# Swapping residues in a nanobody against a molybdopterin converting factor subunit

The target is the molybdopterin converting factor small subunit from Bacteroidota, or possibly one domain of it.

Target sequence: MKKILLLFFALLNFATCRGQSAYVILKDKETITDLITIYKVLPESSTTTELSEAELDLVKKASIEYIKDFNTAISEEFRKRGERKKYAKMYQIENLSNYKIQYVPYLNGKGEKEIWINGFCNDFDKDWRRELIHVFDGGNCYFTIRLNLTTGERLGIGTNGYA

Starting nanobody, numbered sequentially like the target: QVQLQESGGGLVQAGGSLRLSCAASRSDSRIIEVNWYRQPPGMQRELVATIIAGIDPEYADSVKGRFTISRDRARNTVYLQMNSLKPEDTGVYYCNALLMSQRTLKFYDYWGQGTQVTVSS

This is the structural model for those sequences.
């Protein structure tokens, strides 16, 4: 009985570890400034804020639903293309456990809380827990999502292009 | 609204080169596929070149080896480099793009107004 219980516990832990995406929350002023001035992805009015554990849970749920709708829209459009429907997967965001995720909370010009979500499958051996990963190509290895947590509005989702 | 604008057409002697450009207006939409068509005088519009992200470009047999399609994402512009031009390449060249709005997830199929290419003997 004791040996059977230990084996079951080990199997359960292994499955749980495989189901999670690694993530970091980047909320420092330098990150926000770089997103405004260097990468030009946030409006100039953007300012720093915090992200609570409850807010992060809401962001995770909302982003999963947004990704599902994004993938569905691509599948539906590509179904019309006959033989080329097989290329839909090059645009879709699948297997989130293969991505590392940077969550960047900020306030917009109205004081509403928004979040920029940066997902990637390749960090180029950079310290991604401390610095932004920003790449122009690489296709669906890279995705971004923007959400307004205050209003519930979806602000945008997409993958990178291909070279 | 996304608008496509072609440029770079004109009159050129046989054996010459032209580079056509197709610029999309500023948009939150992502380009999925770009095509170049041409319409020779008195004939139907025909596909010349296709670029779909992540896939090698495809070309009509009549232009393979002479024409090259490429994309500059930073400028939101697609190019058609046309080399070794022949009189039968004469026609109105159109760019066509399939775009997806990143916010609404809707797809749009846009056409440019066309640019004239004339290849003289």
């Amino acid at each position: 009985m004791k040996k059977i219980l230990l084996l079951f516990f080990a199997l359960l832990n292994f499955a749980t570890c495989r189901g999670q995406s690694a993530y970091v929350i980047l909320k420092d002023k330098e990150t926000i400034t770089d997103l405004i001035t260097i990468y030009k992805v946030l409006p100039e009015s953007s300012t720093t804020t915090e992200l609570s554990e409850a807010e992060l849970d809401l962001v995770k749920k909302a982003s999963i639903e947004y990704i599902k709708d994004f993938n569905t829209a691509i599948s539906e459009e590509f179904r019309k293309r006959g033989e080329r429907k097989k290329y839909a997967k090059m645009y879709q965001i699948e297997n989130l456990s293969n991505y590392k995720i940077q969550y960047v909370p900020y306030l917009n010009g109205k004081g509403e809380k928004e979040i920029w979500i940066n997902g990637f499958c390749n960090d180029f051996d950079k310290d991604w827990r401390r610095e932004l990963i920003h790449v122009f190509d690489g296709g669906n290895c890279y995705f971004t999502i923007r959400l307004n947590l205050t209003t519930g509005e979806r602000l945008g989702i997409g993958t990178n292009g291909y070279a | 609204q996304v608008q496509l604008q072609e440029s770079g057409g004109g009159l050129v002697q046989a054996g010459g080169s032209l580079r056509l450009s197709c610029a999309a207006s500023r948009s939150d939409s992502r380009i999925i596929e770009v095509n170049w068509y041409r319409q020779p005088p008195g004939m139907q519009r025909e596909l010349v070149a296709t670029i779909i992200a992540g896939i090698d470009p495809e070309y009509a047999d009549s232009v393979k080896g002479r024409f090259t399609i490429s994309r500059d994402r930073a400028r939101n512009t697609v190019y058609l480099q046309m080399n070794s031009l022949k009189p039968e390449d004469t026609g109105v060249y159109y760019c066509n793009a399939l775009l997806m709005s990143q916010r609404t997830l809707k797809f749009y199929d846009y056409w440019g107004q066309g640019t004239q290419v004339t290849v003289s003997s």

Every structure and change in binding described here comes from a computational model, and none has been measured.

## Round 1: I52Q, A53L, L98D and Q102M

In the binder's CDR2 loop, I52 rests on target R84 and A53 on target Y162. In CDR3, L98 lies against target E77 and R81, and Q102 pairs its backbone with target I157.

If these swaps are made, binding is likely to be far poorer. The model cannot place the variant reliably, so the starting design remains the reference. Aspartate near the acidic target E77 is a plausible problem, but no swap can be singled out.

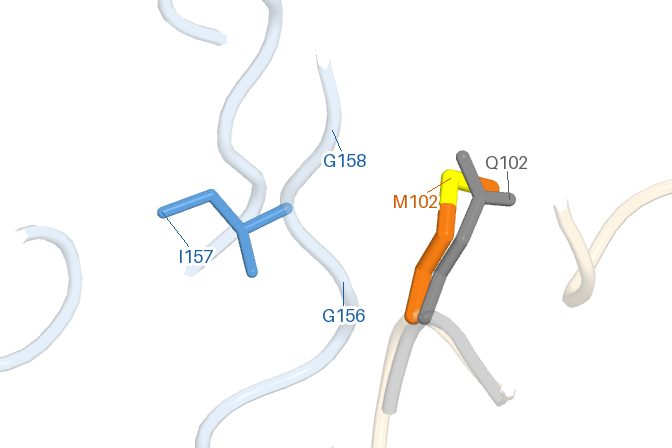
Q102M near target G156, I157 and G158, with the old side chain in gray, the new one in orange and target residues in blue. Each close-up shows one of several predicted models, with close polar atoms joined by dashes; the text counts only contacts that most of the models share.

## Round 2: R30V

Binder R30, in CDR1, leans on target T159 and hydrogen bonds to it and to the backbone of target N160.

Relative to the reference, R30V is likely about neutral for binding, and it is not kept. Valine makes no lasting contact, which suggests that the arginine's hydrogen bonds add little, perhaps because water serves as well.

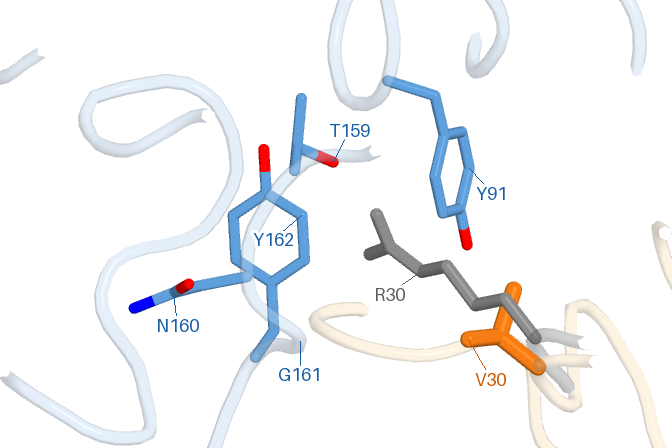
R30V with target Y91 and T159 through Y162.

## Round 3: L105Y

Binder L105, in CDR3, nestles against Y66, D69 and F70 on a target helix.

Following L105Y, predicted binding is reduced, so leucine stays. No dependable structure emerges, but a rigid, larger ring may fit poorly in the leucine's space.

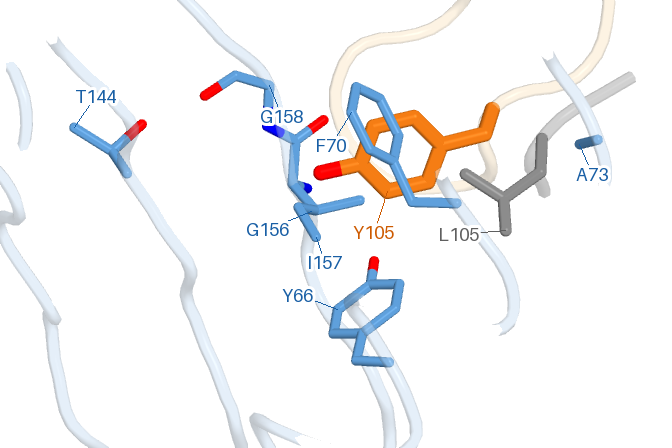
L105Y overlaid on the reference pose, with target Y66, F70, A73 and I157 among the neighbors.

## Round 4: F107Y

Further along that helix, target A73, I74 and E77 meet the binder's CDR3 residue F107.

Owing to F107Y, the complex is expected to weaken sharply, and the swap is dropped. The variant's placement is uncertain. Tyrosine adds only a hydroxyl, so the site may lack the room or the partner for a polar group.

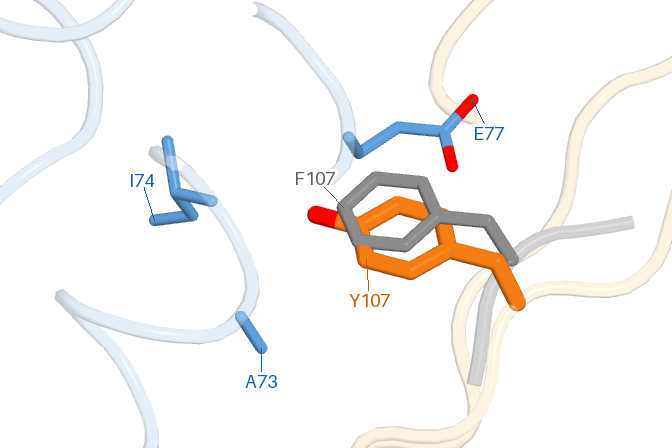
F107Y beside target A73, I74 and E77.

## Round 5: I52Y and F107H

Binder I52 touches target R84, while binder F107 covers target A73, I74 and E77.

On this prediction, the pair would make binding much weaker, and the reference stands. The model finds no convincing arrangement. Histidine's polarity could hurt at 107, as tyrosine's may have, though I52Y could share the blame.

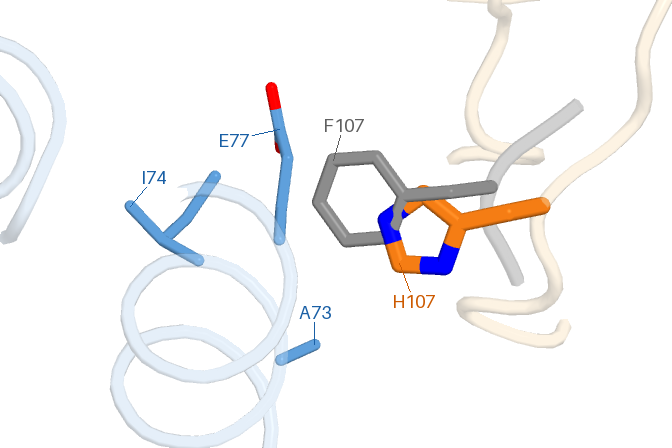
F107H beside target A73, I74 and E77.

## Round 6: E33M

Binder E33, in CDR1, forms salt bridges with target R81 and R84.

The E33M variant's predicted grip on the target is tighter than before, and it becomes the reference. Methionine lies against target F78 and R84, and binder T50 now meets that arginine too. Exposed salt bridges often gain little over contact with water, so covering the target's aromatic ring is probably worth more.

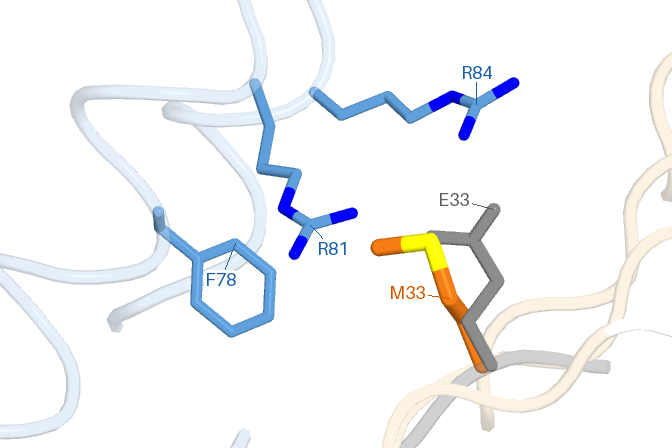
E33M among target F78, R81 and R84.

## Round 7: I32P and F107H

Binder I32, in CDR1, touches target F78 and Y91, and its backbone hydrogen bonds to that tyrosine. Binder F107 still sits on the target helix.

If both swaps are made, binding is likely to be much poorer, so neither is kept. There is no trustworthy structure to inspect. F107H recurs from round 5, but proline, which restricts the backbone and removes its NH, is also a suspect.

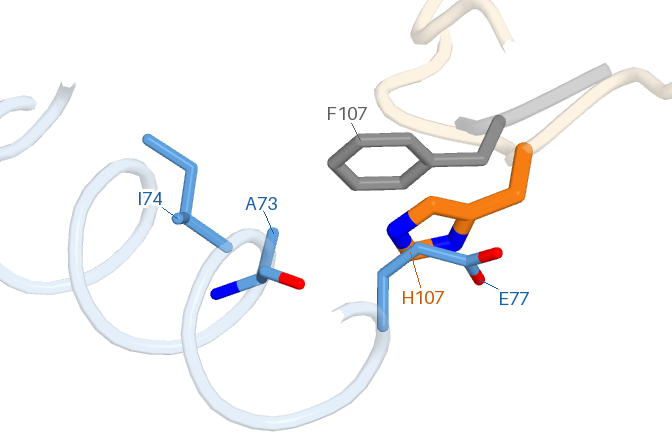
F107H overlaid on the reference pose, with target A73, I74 and E77.

## Round 8: L98E

Binder L98 lies against the oppositely charged target residues E77 and R81.

Relative to the reference, L98E is likely detrimental to binding, and it is discarded. Glutamate forms a salt bridge with target R81 but sits close to target E77. Binder framework residue R73 gains a salt bridge to target D137, while binder I32 loses its hydrogen bond to target Y91. Repulsion and that lost bond may outweigh the new charge pairs.

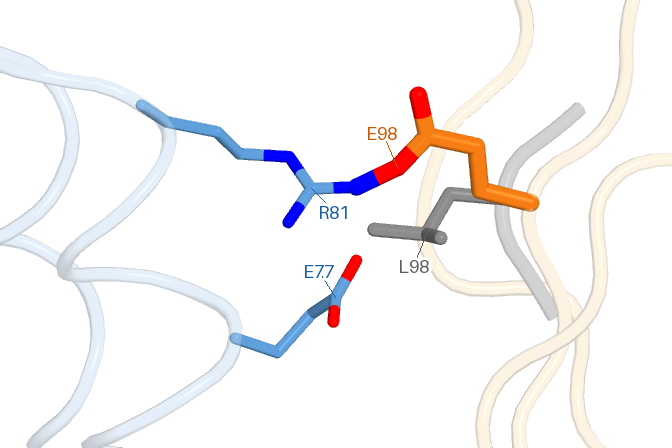
L98E with target E77 and R81.

## Round 9: I52G

In the current reference, binder I52 rests against target Y87 and Y91.

Following I52G, computed binding is essentially unaltered, and the reference is retained. Glycine only grazes target Y91, and binder T50 loses its packing against target R84. Isoleucine apparently contributes little here.

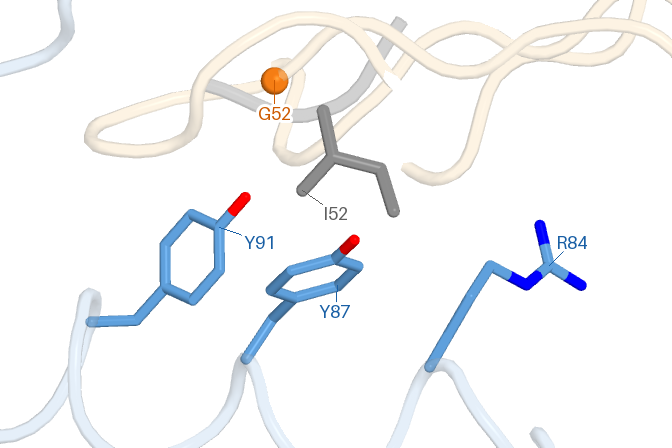
I52G with target R84, Y87 and Y91.

## Round 10: N35T and R103Y

Binder N35, in CDR1, just brushes target R84. Binder R103, in CDR3, forms a salt bridge with target E153 and lies along target L155.

Owing to these swaps, the modelled complex weakens greatly, and both are dropped. Threonine hydrogen bonds to target R84, but tyrosine scarcely reaches target L155 and G156. Losing the arginine's charge pair and packing is the likelier cause, although neither swap is tested alone.

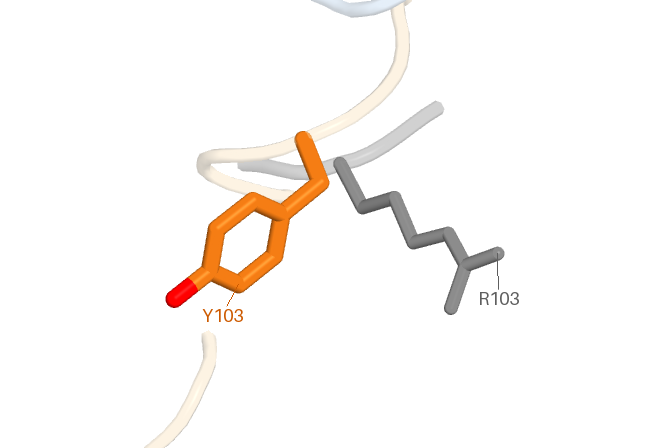
R103Y with the old binder overlaid on the new pose, where no target residue is near enough to draw.

## Round 11: I52F and Q102R

Binder I52 contacts target Y87 and Y91. Binder Q102 leans on target I157, and its backbone hydrogen bonds to target Y66 and I157.

On this prediction, the two swaps would make binding stronger, and both join the reference. Phenylalanine settles against target F78 and Y87, while arginine preserves the backbone bonds. A ring among the target's aromatic side chains is an appealing explanation, but the credit belongs to the pair.

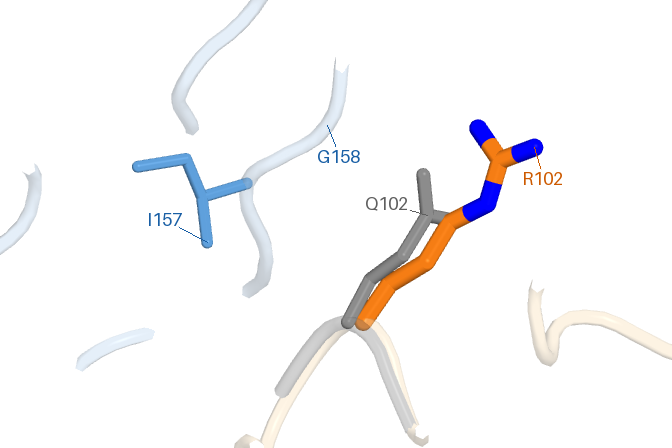
Q102R beside target I157 and G158.

## Round 12: G54L, L98S, F107M and D109N

Binder G54, in CDR2, skims target M90 and Y162. In CDR3, L98 touches target R81, D109 forms a salt bridge with it, and F107 covers target A73, I74 and E77.

This variant's predicted grip is far looser than before, so the reference holds. Its binding position is unresolved. The swaps may strip away much of CDR3's hold on the helix, consistent with earlier losses when binder F107 changes.

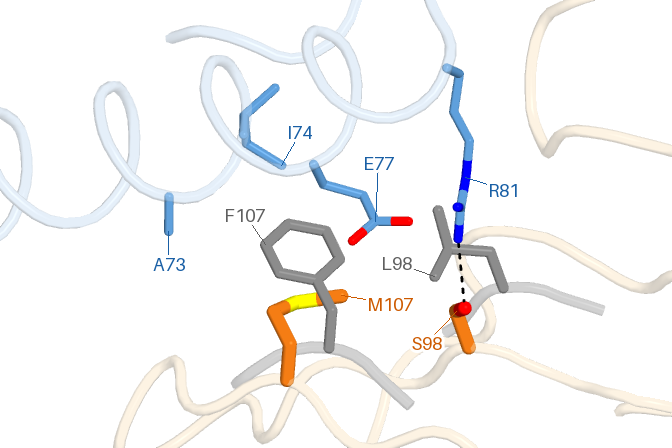
F107M and L98S with target A73, I74, E77 and R81.

## Round 13: R30P, F52L, G54A and M100V

Binder R30 hydrogen bonds to target T159 and N160. In CDR2, F52 meets target F78 and Y87, and G54 makes only glancing contact. In CDR3, M100 covers target F70 and I74.

If these swaps are made, binding is likely to be poorer, and none is adopted. Leucine finds target Y87, M90 and Y91, but the other new residues make no stable contact. Binder I31 and V34 pick up target Y162, while binder R102 and R103 lose their backbone bonds to target Y66. A loosened CDR3, perhaps from valine's shorter reach, could explain the decline.

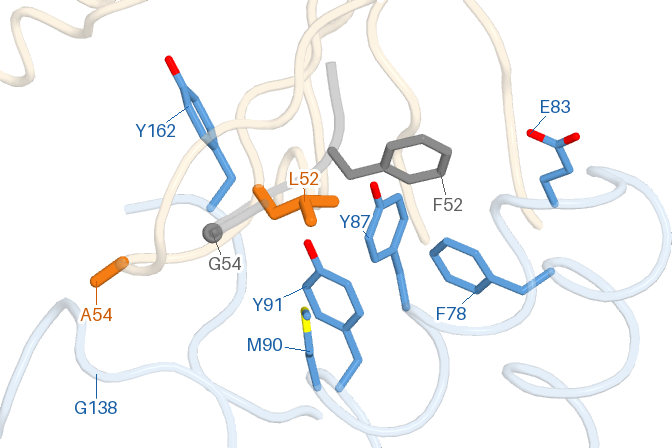
F52L and G54A amid target residues including F78, Y87, M90, Y91 and Y162.

## Round 14: R30I, V34I, D56V and E58W

Binder R30 hydrogen bonds to target T159 and N160, and binder E58, in CDR2, to target Y87. Binder V34 in CDR1 and D56 in CDR2 have no consistent partners.

Relative to the reference, this set is likely beneficial for binding, and it is carried forward. Binder I30 reaches target F70, binder V56 covers target Y87 and M90, and binder W58 and L47 lie against target R84. Binder I34 stays out of contact. The added nonpolar packing seems to outweigh the contacts that binder L98 and D109 lose with target R81, though each swap's share is unknown.

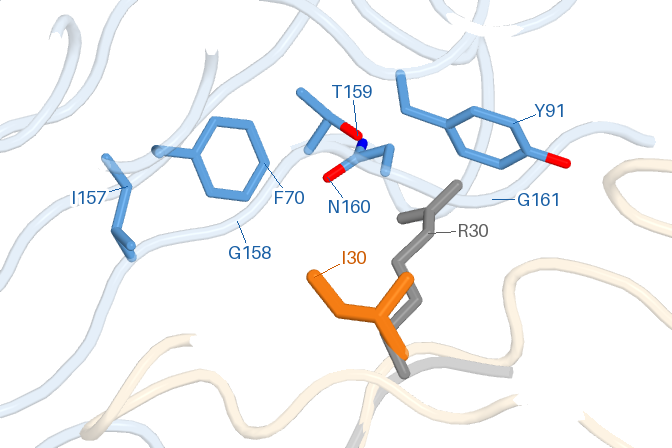
R30I with target F70, Y91 and I157 through G161.

## Round 15: R102F

Binder R102 now rests on target I157, with its backbone still bonded to target Y66 and I157.

Following R102F, predicted binding is reduced, and arginine stays. Phenylalanine keeps the backbone pairing with target I157 but shifts its packing to target G158. Binder positions 102 and 103 lose their bonds to target Y66, and binder I30 leaves target F70. The ring may be nudging the loop out of place.

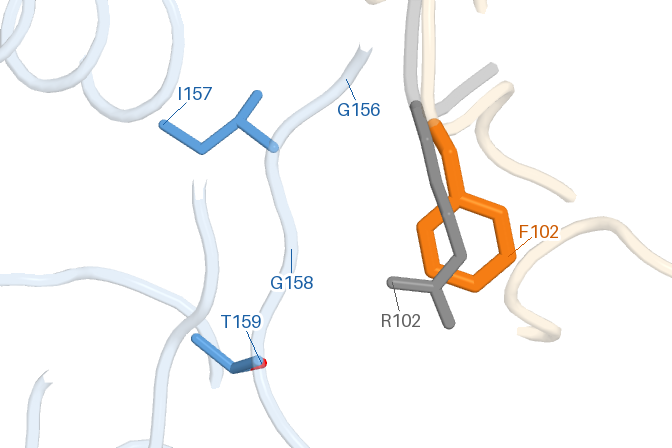
R102F along target G156 through T159.

## Round 16: I30P, P57L, W58M and L98F

Binder I30, W58 and L98 touch target F70, R84 and E77, respectively. Binder P57, in CDR2, grazes target Y87.

Owing to these swaps, the complex is predicted to weaken substantially, leaving the reference in place. Proline moves to target N160 and G161, leucine meets target Y87, phenylalanine spans target E77, F78 and R81, and methionine finds no steady partner. Despite further gains elsewhere, binder I32 and N35 lose hydrogen bonds and binder M33 leaves target F78. A disturbed CDR1 may cost more than the new contacts return.

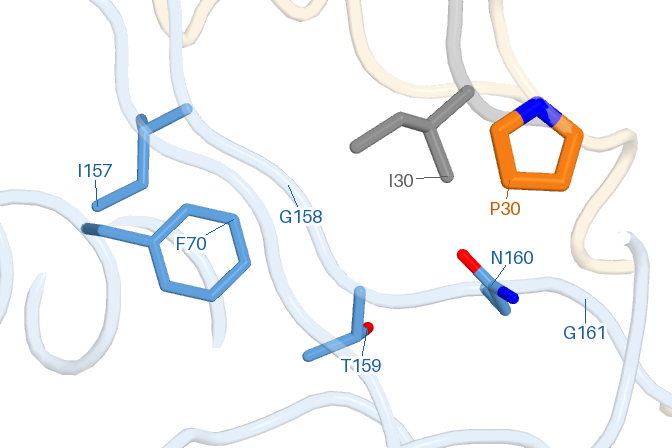
I30P with target F70 and I157 through G161.

## Round 17: N35F and R102I

Binder N35 hydrogen bonds to target R84 in this reference, and binder R102 holds target Y66 and I157 through its backbone.

On this prediction, the swaps would make binding far weaker, and they are set aside. Phenylalanine hardly reaches target R81 and E83, and binder L47, T50 and W58 lose contacts with target R84. Isoleucine lies on target L155 and G156 but gives up the pairing with target I157. Either disruption could account for the loss.

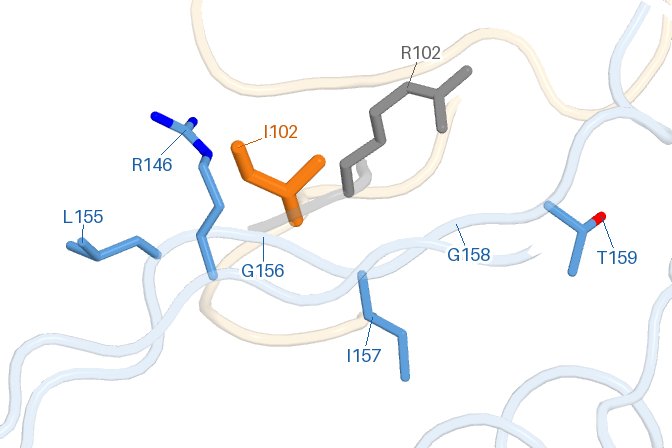
R102I with target R146 and L155 through T159.

## The final design

The best design is the one from round 14, carrying R30I, E33M, V34I, I52F, D56V, E58W and Q102R. It is predicted to bind far better than the starting nanobody, with a confidently modelled interface.

Final sequence: QVQLQESGGGLVQAGGSLRLSCAASRSDSIIIMINWYRQPPGMQRELVATIFAGIVPWYADSVKGRFTISRDRARNTVYLQMNSLKPEDTGVYYCNALLMSRRTLKFYDYWGQGTQVTVSS

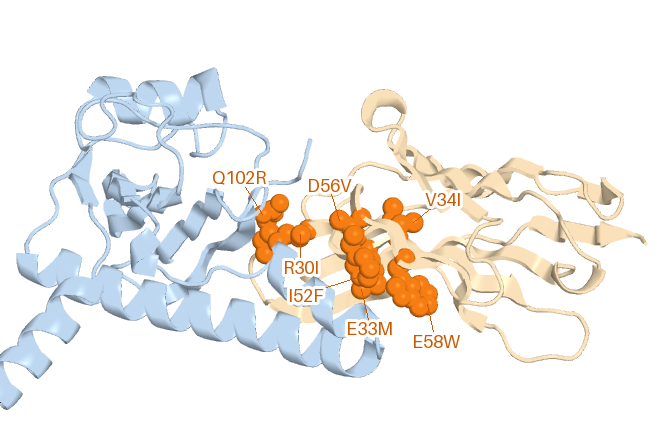
The final complex, with the target in pale blue, the binder in pale orange and the side chains that differ from the start as orange spheres.

## What this target wants

The predictions favor nonpolar side chains against the target's helices. Binder I30, M100, L105 and F107 cover the stretch from target Y66 to E77, while binder I32, M33, F52 and V56 cover target F78, Y87, M90 and Y91. Methionine in place of glutamate at binder position 33 is the only gain traced to a single swap.

They also favor well-placed polar contacts. Target R84 takes hydrogen bonds from binder N35 and T50, with binder L47 and W58 packed around it. Arginines suit binder positions 102 and 103, the first keeping its backbone paired with target I157 and the second reaching target E153.

On the binder, the predictions argue against tyrosine at 105 or 107, an acid at 98 and phenylalanine at 102. Every variant that replaces F107 has much poorer predicted binding. Changes at 35 and 103 and prolines in CDR1 also look risky, though they appear only alongside other swaps.